# Fitting a minibinder to an IS200/IS605 transposase

The target is an IS200/IS605 family transposase from Bacteroidota, possibly a single domain of it. Its binding site combines an exposed strand edge, a sheet surface bearing a histidine-rich pocket, and a helix lined with aromatic residues.

Target sequence: MSHSKTKIWIHAVFSSKDRQPLIQKKVRMILYPLIREQLTASGCYVDCINGVEDHIHILFLLNPQVAISDLMKHVKGSSSHEINRQNLIPEKFAWQTGYGAFSISESQIGRVRQYIANQEQHHRKMTFAEEYSQFMKNYGLIIDPDNGEINR

Starting minibinder, 83 residues: MTLRELLKRFFELARKNAPGYVDFIEDGSEYIFEFSDDEESLAARRKILRELGVPEEFIEMFFDFDFFLLFLDELEKEQKEKQ

A model of the two together, with the target as the first chain:
């Protein structure tokens, strides 16, 4: 029925600018605790943070008095500033514009937590770019049924 | 149909026909997408993908949370092309 009256669970996802693989172990050791600290200071409860070299996933319980857009702007802004201030890497670190925020029902929290925990294993098999490339090759064959020259 | 065209059609139809689908906000500095994971919304989105001709073996790819990052990439490309 109504789930939002008691808890609002958010799965947030965002990536480094141009998908640069800058979020290595050295950066993660500063980045993940900082994000957790920023979200906690805003009244949220952080369930987990994980990711790979070019993006991050966060599962957290939202403080209903804070707008998600303000929260993400603050978290993204302060984290990029701190990474650059500490000179952890030779490149200038920046986040890609935009993010996804997905409200998660309580029945799905365990599934999402597991998905986030398994991020490195998930990406070892095939990148999304590779999977999309295979999909796009097949999609044309399915969408063009009137082309008798399509090898079927 | 290009990937960009497919994604635009999918999100357009999802806004209209999938209960629980939430807003896209563009203000020049951020793109914000909020989705519900309730079963009715998920079922409606699967139906839309099938109607758009997405093969069954690829339907689940559109529900992977990392997939959303590729959509953000396509939106940025589109904005740059319109400038």
């Amino acid at each position: 029925m109504s789930h939002s009256k008691t808890k609002i669970w958010i799965h947030a996802v965002f990536s480094s600018k141009d998908r640069q693989p800058l979020i290595q172990k050295k950066v993660r050791m500063i980045l993940y605790p900082l994000i957790r600290e920023q979200l906690t200071a805003s009244g949220c409860y952080v369930d987990c943070i994980n990711g790979v070299e070019d993006h991050i996933h966060i599962l957290f319980l939202l403080n209903p008095q804070v707008a998600i857009s303000d929260l993400m702007k603050h978290v993204k802004g302060s984290s990029s500033h701190e990474i650059n201030r500490q000179n952890l890497i030779p490149e200038k670190f920046a986040w890609q514009t935009g993010y996804g925020a997905f409200s998660i029902s309580e029945s799905q929290i365990g599934r999402v937590r597991q998905y986030i925990a398994n991020q490195e294993q998930h990406h070892r098999k095939m990148t999304f770019a590779e999977e999309y490339s295979q999909f796009m090759k097949n999609y044309g064959l399915i969408i063009d049924p009137d082309n008798g020259e399509i090898n079927r | 149909m290009t990937l960009r065209e497919l994604l635009k059609r999918f999100f357009e139809l999802a806004r209209k026909n999938a209960p629980g689908y939430v807003d896209f906000i563009e203000d020049g500095s951020e793109y914000i997408f909020e989705f519900s994971d309730d079963e009715e919304s998920l079922a409606a989105r699967r139906k839309i993908l099938r109607e758009l001709g997405v093969p069954e073996e690829f339907i689940e790819m559109f529900f992977d949370f990392d997939f959303f990052l590729l959509f953000l990439d396509e939106l940025e490309k589109e904005q740059k092309e319109k400038q």

All structures and binding effects described here are computed, not observed in an experiment. Each round alters the template, meaning the best design so far, and is compared with it. Substitutions always belong to the binder, while three-letter residue names belong to the target unless marked as the binder's.

## The pocket and the aromatic helix

What do I32W and D64W do? Binder Ile32 rests against Tyr99, while binder Asp64 hydrogen-bonds to Tyr115 and touches Phe128. The pair is expected to reduce affinity and is dropped. The variant cannot be placed reliably, so its contacts are unknown; a lost hydrogen bond or the bulk of two tryptophans may be responsible.

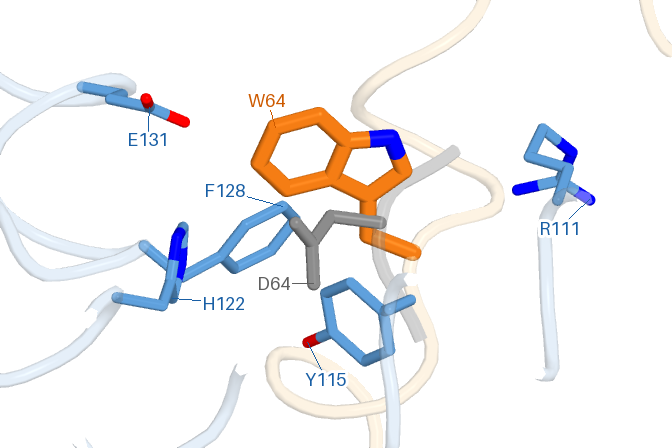
D64W near target Tyr115, His122 and Phe128, with the old side chain gray, the new one orange and target residues blue. Only one of the repeated predictions is pictured each time, with dashes for its possible hydrogen bonds; the text follows the consensus of the predictions, so the two can differ.

How do F58Y and L70V fare? Binder Phe58 lies against Phe135, and binder Leu70 against Phe128 and Tyr132. The predicted effect is positive, and both enter the template. The tyrosine keeps Phe135 and adds a hydrogen bond to Asn138, while valine retains both aromatic partners. The added hydroxyl plausibly helps, although neither substitution is tested alone.

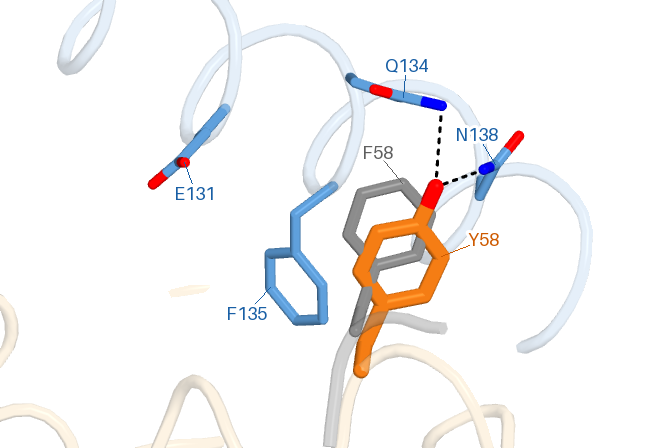
F58Y beside target Phe135 and Asn138.

What follows from M1N and D66I? Binder Met1 touches Ile143, and binder Asp66 hydrogen-bonds to His55, His57 and Tyr115 in the pocket. By the model, this variant is far less likely to bind, so the template stands. No dependable complex emerges. An isoleucine side chain cannot accept hydrogen bonds, which suggests a mismatch with this polar pocket.

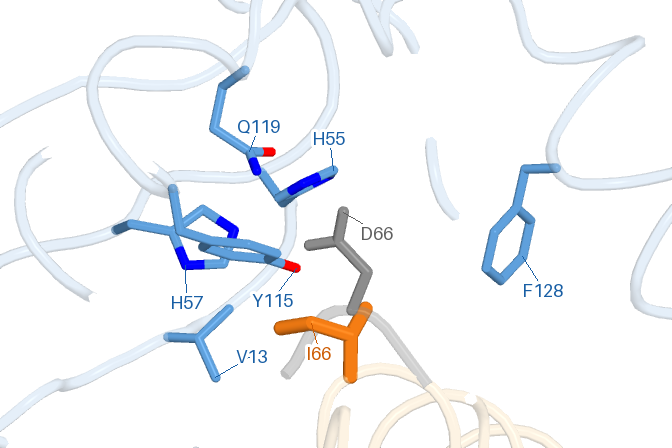
D66I laid onto the template's pose, near target His55, His57 and Tyr115.

What about L52F, D66E and V70I? Binder Leu52 grazes Tyr139 and Ile143, binder Asp66 bonds within the pocket, and binder Val70 meets Phe128 and Tyr132. The combination is far inferior by the score and is discarded, with its placement unresolved. Glutamate preserves the charge but is longer, so the pocket may demand a precise reach; the other substitutions could also contribute.

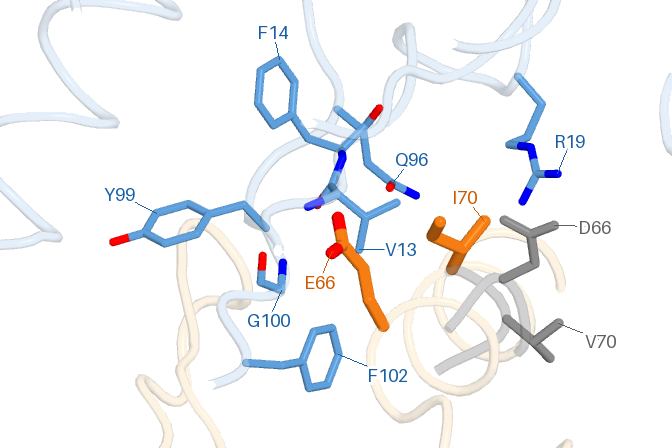
D66E and V70I laid onto the template's pose, with target Val13, Arg19 and Phe102.

How does the design respond to D64A and L72Y? Binder Asp64 hydrogen-bonds to Tyr115, and binder Leu72 sits against Gln96, Gly98 and Tyr99. The predicted effect is strongly negative, and neither is kept. The new contacts are uncertain, but alanine gives up a polar group and tyrosine may crowd the strand edge.

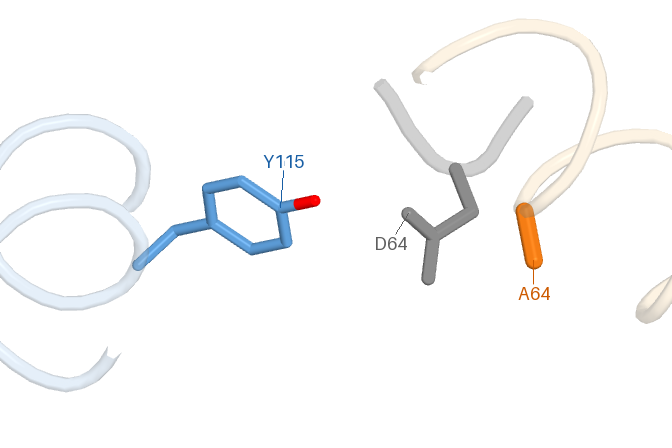
D64A laid onto the template's pose, beside target Tyr115.

What happens with I32T, D64T, F65N and L69Y? Binder Ile32 and Asp64 contact Tyr99 and Tyr115, respectively. Binder Phe65 nestles among His11, Phe102, Ile104, Val112 and Tyr115, while binder Leu69 covers Val13, Phe14, Ser15, Arg19 and His55. The set is expected to reduce affinity greatly and is rejected. No clear binding mode results, perhaps because added polar groups suit these largely nonpolar surfaces poorly.

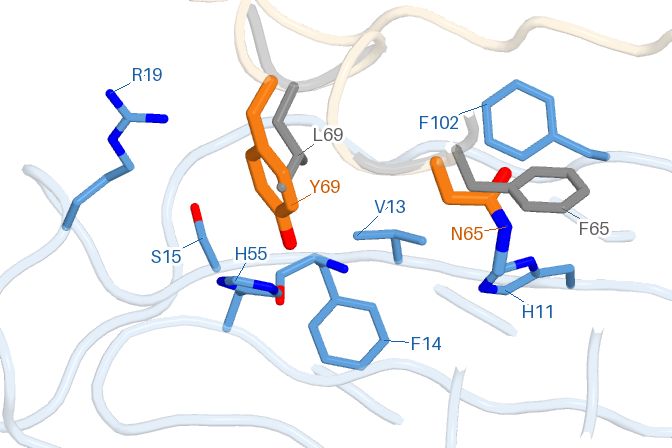
L69Y and F65N with target His11, Val13, Phe14 and Phe102.

Where do P55M and D66F lead? Binder Pro55 touches Ile142 from a loop, and binder Asp66 bonds to His55, His57 and Tyr115. Binding becomes much less likely, by the model, and the template is unchanged. The variant has no trustworthy placement. A bulky ring probably suits the polar pocket badly, and losing proline may also loosen the loop.

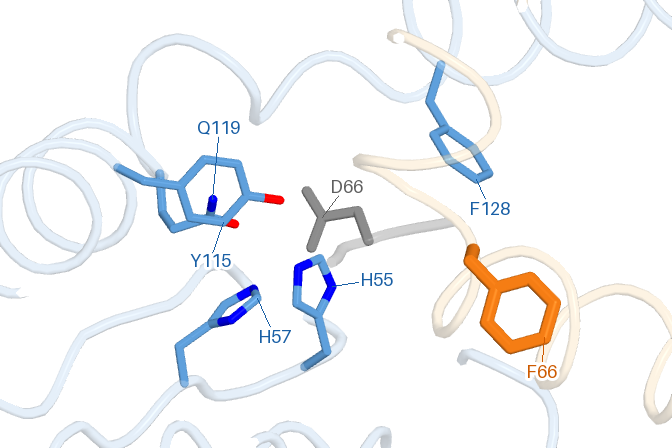
D66F laid onto the template's pose, among target His55, His57 and Tyr115.

## The strand edge and its neighbours

What is the effect of Y31F, Y58D, F65P and D73E? Binder Tyr31 touches Thr97 and pairs with the Tyr99 backbone, binder Tyr58 contacts Phe135 and Asn138, and binder Phe65 fills the patch around Phe102. Binder Asp73 forms a salt bridge with Arg19 and a hydrogen bond with Gln96. The result is inferior by the score and is not retained.

Position 31 keeps its contacts, but position 58 loses Asn138 and the proline misses Ile104 and Val112. The longer glutamate gives up both polar links and approaches the like-charged Asp18. Any of these changes could carry the cost.

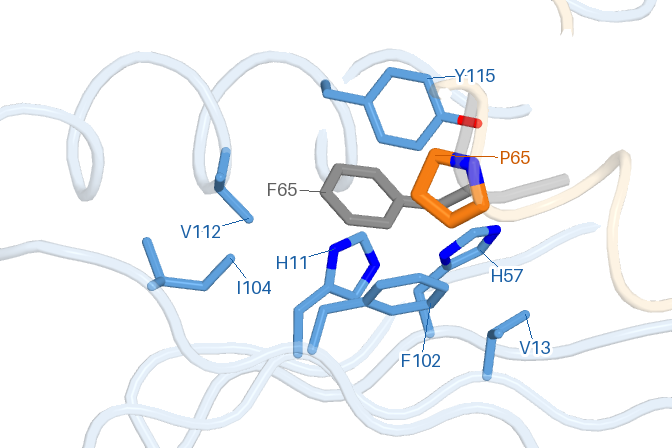
F65P with target His11, Phe102, Ile104, Val112 and Tyr115.

How do E30H and L72Y compare with the template? Binder Glu30 makes a salt bridge with Lys76, bonds to the Gly98 backbone and touches Tyr99; binder Leu72 also lies along Gly98 and Tyr99. A large reduction in affinity is expected, so both are dropped. The complex is poorly defined. Losing the charge pair may matter, but L72Y also featured in an earlier steep decline.

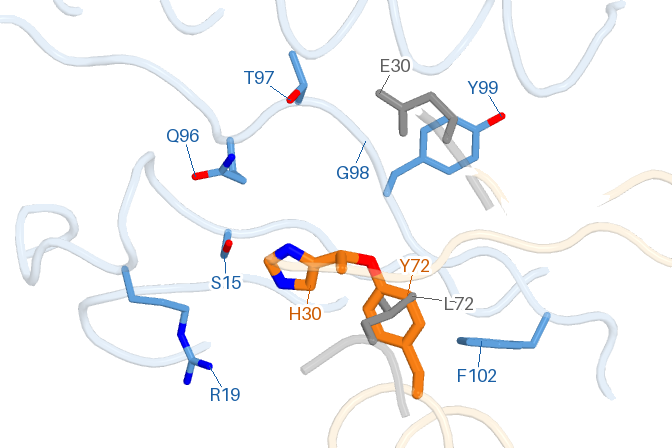
L72Y and E30H with target Gln96, Gly98 and Tyr99.

What comes of E34A and F62P? Binder Glu34 only brushes Ile68 and Ala101 of the target, while binder Phe62 leans on Phe135. The predicted effect is strongly negative, leaving the template in place. There are no reliable new contacts to inspect, though proline lacks a backbone NH and could distort the binder's third helix.

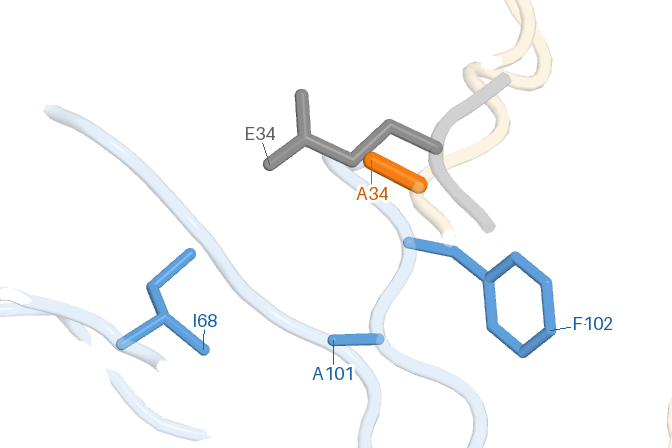
E34A near target Ile68, Ala101 and Phe102.

What if E34W, Y58M, M61W and F65L come together? Binder Glu34 has little contact, binder Tyr58 and Met61 share Phe135, and binder Phe65 occupies the Phe102 patch. The model makes this variant less likely to bind, and it is set aside. Its position on the target is doubtful, so crowding by tryptophan and loss of the bond from position 58 to Asn138 are only possibilities.

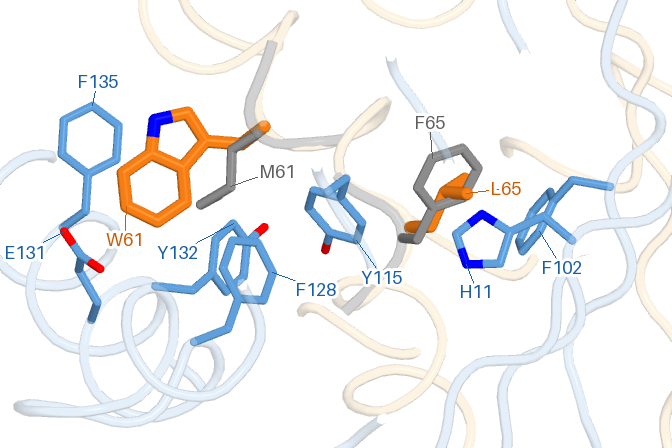
F65L and M61W with target Phe102, Tyr115, Tyr132 and Phe135.

How do Y31F, D37Q and F71L perform? Binder Tyr31 contacts Thr97 and Tyr99, binder Asp37 hydrogen-bonds to the side chain and backbone of Ser105, and binder Phe71 has no consistent partner. They are expected to reduce affinity and are not adopted. Position 31 keeps its backbone pairing but loses Thr97. Glutamine instead lies along Phe102 to Ile104 and pairs with the Ser103 backbone, which may not repay the lost Ser105 bonds.

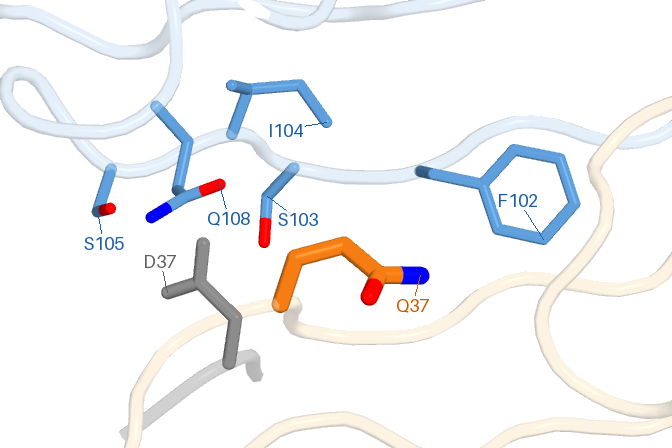
D37Q beside target Ser103, Ile104 and Ser105.

What do I32V, F33I, F65P and F68I bring? Binder Ile32 touches Tyr99, binder Phe33 pairs with the Ala101 backbone, binder Phe65 fills the Phe102 patch, and binder Phe68 covers Tyr99, Gly100 and Phe102. This variant is superior by the score and becomes the template.

Both strand positions keep their contacts, proline touches His11 and Tyr115, and the isoleucine at 68 retains only Phe102. These reduced contacts do not explain the gain. Proline may suit the start of the binder's fourth helix, but its earlier appearance in a losing set shows that it guarantees nothing.

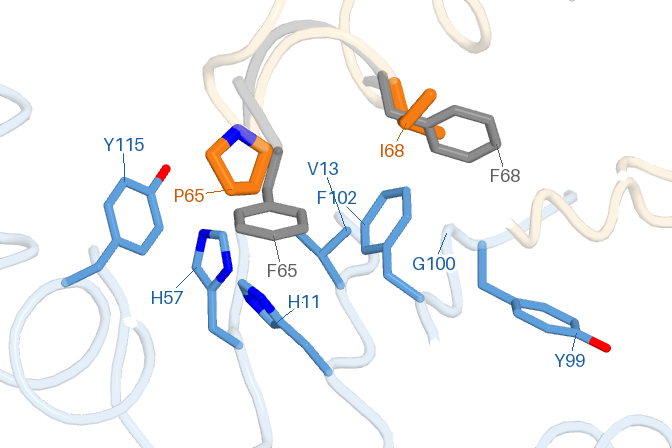
F65P and F68I with target His11, Tyr99, Phe102 and Tyr115.

What changes with I33V, L72N and D73Q? Binder Ile33 pairs with Ala101, binder Leu72 rests on Gly98 and Tyr99, and binder Asp73 links to Arg19 and Gln96. The predicted effect is negative, and none is carried forward. Valine loses the backbone bond, asparagine trades Tyr99 for Thr97, and glutamine touches Arg19 without either polar link. Weaker strand pairing and the missing charge are both plausible causes.

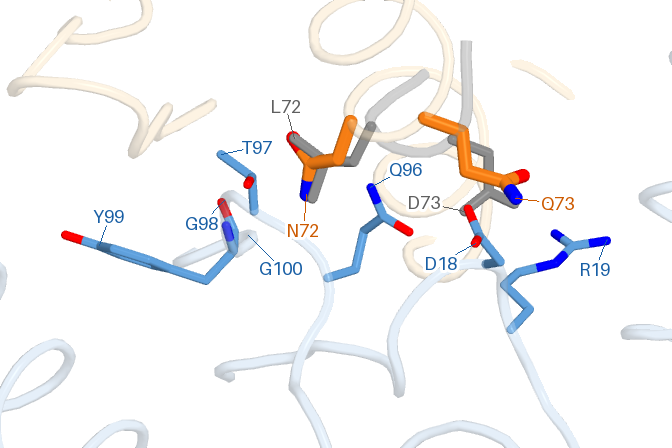
L72N and D73Q near target Arg19, Gln96, Thr97 and Gly98.

How do E30Q, F35I, P65F and L72T turn out? Binder Glu30 pairs with Lys76, binder Phe35 touches Phe102, binder Pro65 meets His11 and Tyr115, and binder Leu72 lies on Gly98 and Tyr99. By the score the set is far inferior, so the template holds. No convincing complex forms in the model. Neutralizing position 30 and shortening position 72 may loosen the hold on the strand edge.

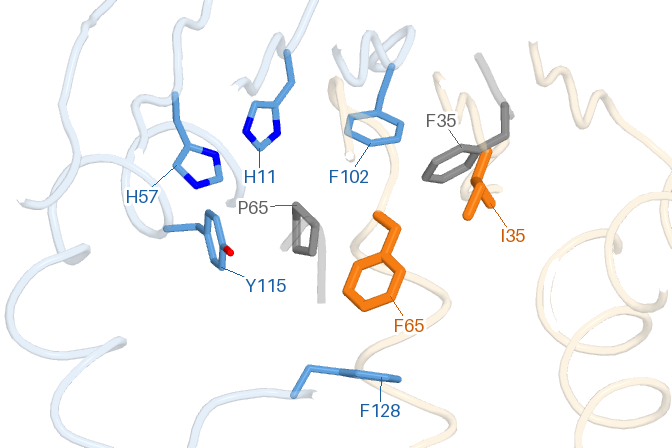
P65F and F35I laid onto the template's pose, with target His11, Phe102 and Tyr115.

What results from E34I, F35L and Y58Q? Binder Glu34 makes only glancing contact, binder Phe35 touches Phe102, and binder Tyr58 now rests on Phe135 and Tyr139. The trio is expected to enhance affinity and joins the template. Isoleucine touches Phe102 and forms backbone bonds with Ala101 and Ser103, leucine just grazes Ser103, and glutamine keeps Phe135. Isoleucine's preference for strands may help the pairing, though its contribution is not isolated.

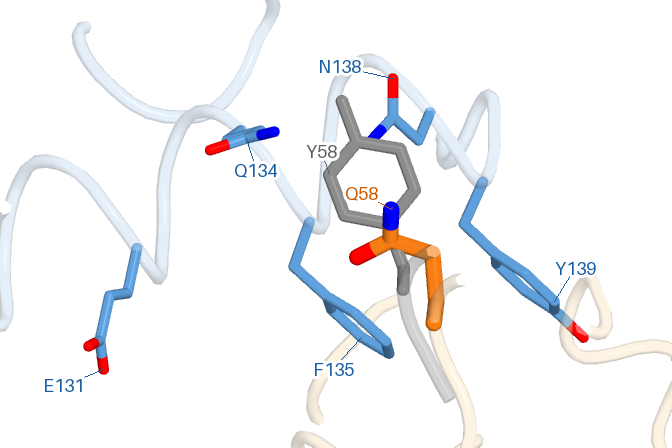
Y58Q beside target Phe135, Asn138 and Tyr139.

## The target's tail and the wider interface

What happens under M1W, E26T and F62M? Binder Met1 skims Leu141 and Ile142, binder Glu26 skims Ser69, and binder Phe62 now lacks a steady partner. The variant is far more likely to bind, by the model, and takes over as the template. Tryptophan lies against Ile143 and Pro145, methionine reaches Tyr132, and threonine stays marginal. New nonpolar packing at two underused positions is a likely explanation.

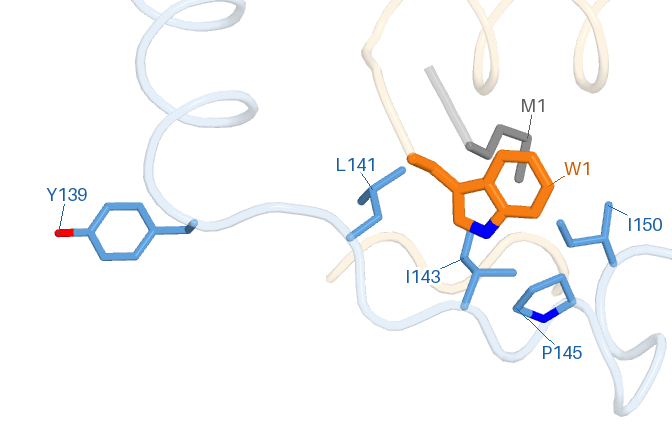
M1W near target Leu141, Ile143 and Pro145.

Where do W1I, G53M and D66I leave the design? Binder Trp1 covers Ile143 and Pro145, and binder Gly53 brushes Leu141 and Ile142. Binder Asp66 now hydrogen-bonds to His55, His57, Tyr115, His122 and His123. The predicted effect is strongly negative, and the set is dropped. Position 1 shifts to Tyr139, methionine scarcely reaches Ile143, and position 66 merely rests against His55 and Phe128. The vanished hydrogen-bond network probably matters, as may the lost tail packing.

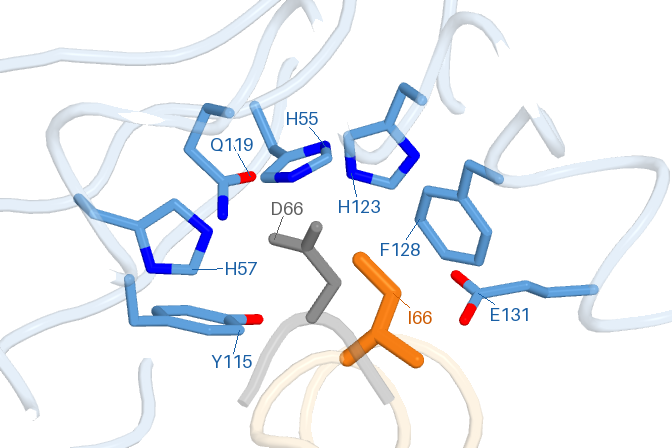
D66I among target His55, His57, Tyr115, His123 and Phe128.

How do E30Y, M61W and E76A fare? Binder Glu30 forms its salt bridge with Lys76, binder Met61 touches Phe128 and Tyr132, and binder Glu76 has no regular contact. They are expected to reduce affinity sharply and are not kept. The binding geometry is uncertain, but a missing charge pair or excess bulk against the aromatic helix could account for the decline.

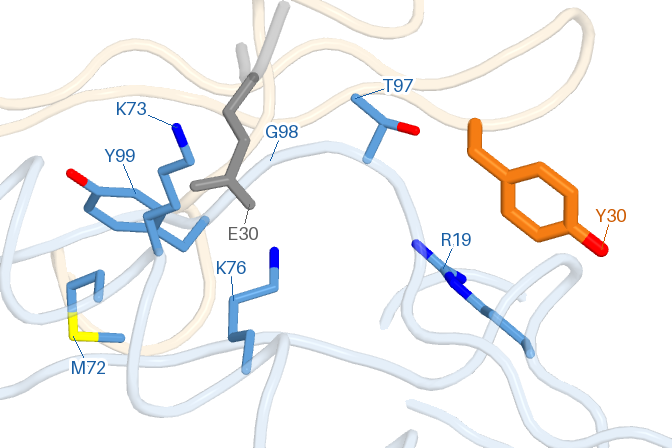
E30Y laid onto the template's pose, near target Lys76, Gly98 and Tyr99.

## The whole interface

The best design is the template produced by M1W, E26T and F62M. Relative to the start, it also carries I32V, F33I, E34I, F35L, F58Q, F65P, F68I and L70V. It is far superior to the starting design by the score, and its interface is predicted with confidence.

Final sequence: WTLRELLKRFFELARKNAPGYVDFITDGSEYVIILSDDEESLAARRKILRELGVPEEQIEMMFDPDFILVFLDELEKEQKEKQ

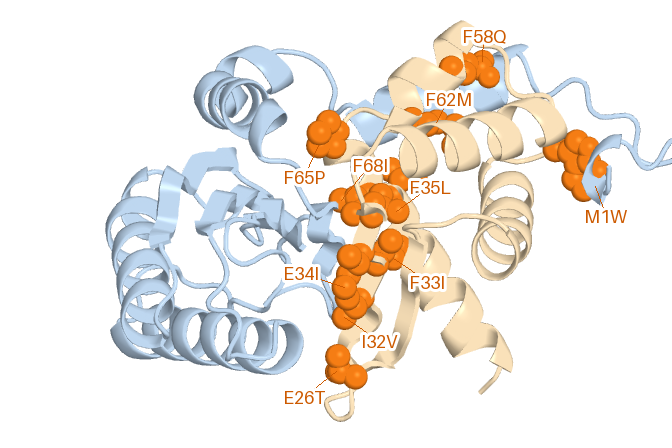
The final complex, with the target pale blue, the binder pale orange and side chains that differ from the start as orange spheres.

The predictions favor well-placed acidic side chains on the binder: aspartate at 66 in the histidine pocket, at 64 beside Tyr115, at 73 against Arg19 and at 37 beside Ser105, plus glutamate at 30 opposite Lys76. Every variant replacing one of these fares worse, although each carries other substitutions too.

They also favor a binder strand, positions 31 to 35, that pairs its backbone with Tyr99, Ala101 and Ser103 and bears mostly aliphatic side chains. In the final model it is binder Leu35, rather than position 34, that bonds to Ala101 and Ser103. Nearby, binder Pro65, Ile68, Leu69 and Leu72 supply compact nonpolar cover for the sheet. Binder Leu3, Met61, Met62 and Phe67 gather around target Tyr132, and binder Trp1 offers a broad ring to the target's tail.

The same predictions argue against nonpolar side chains at 66, lengthening the aspartates at 66 or 73, tyrosine or small polar residues at 72, tryptophan at 61, and proline within the helix at 62.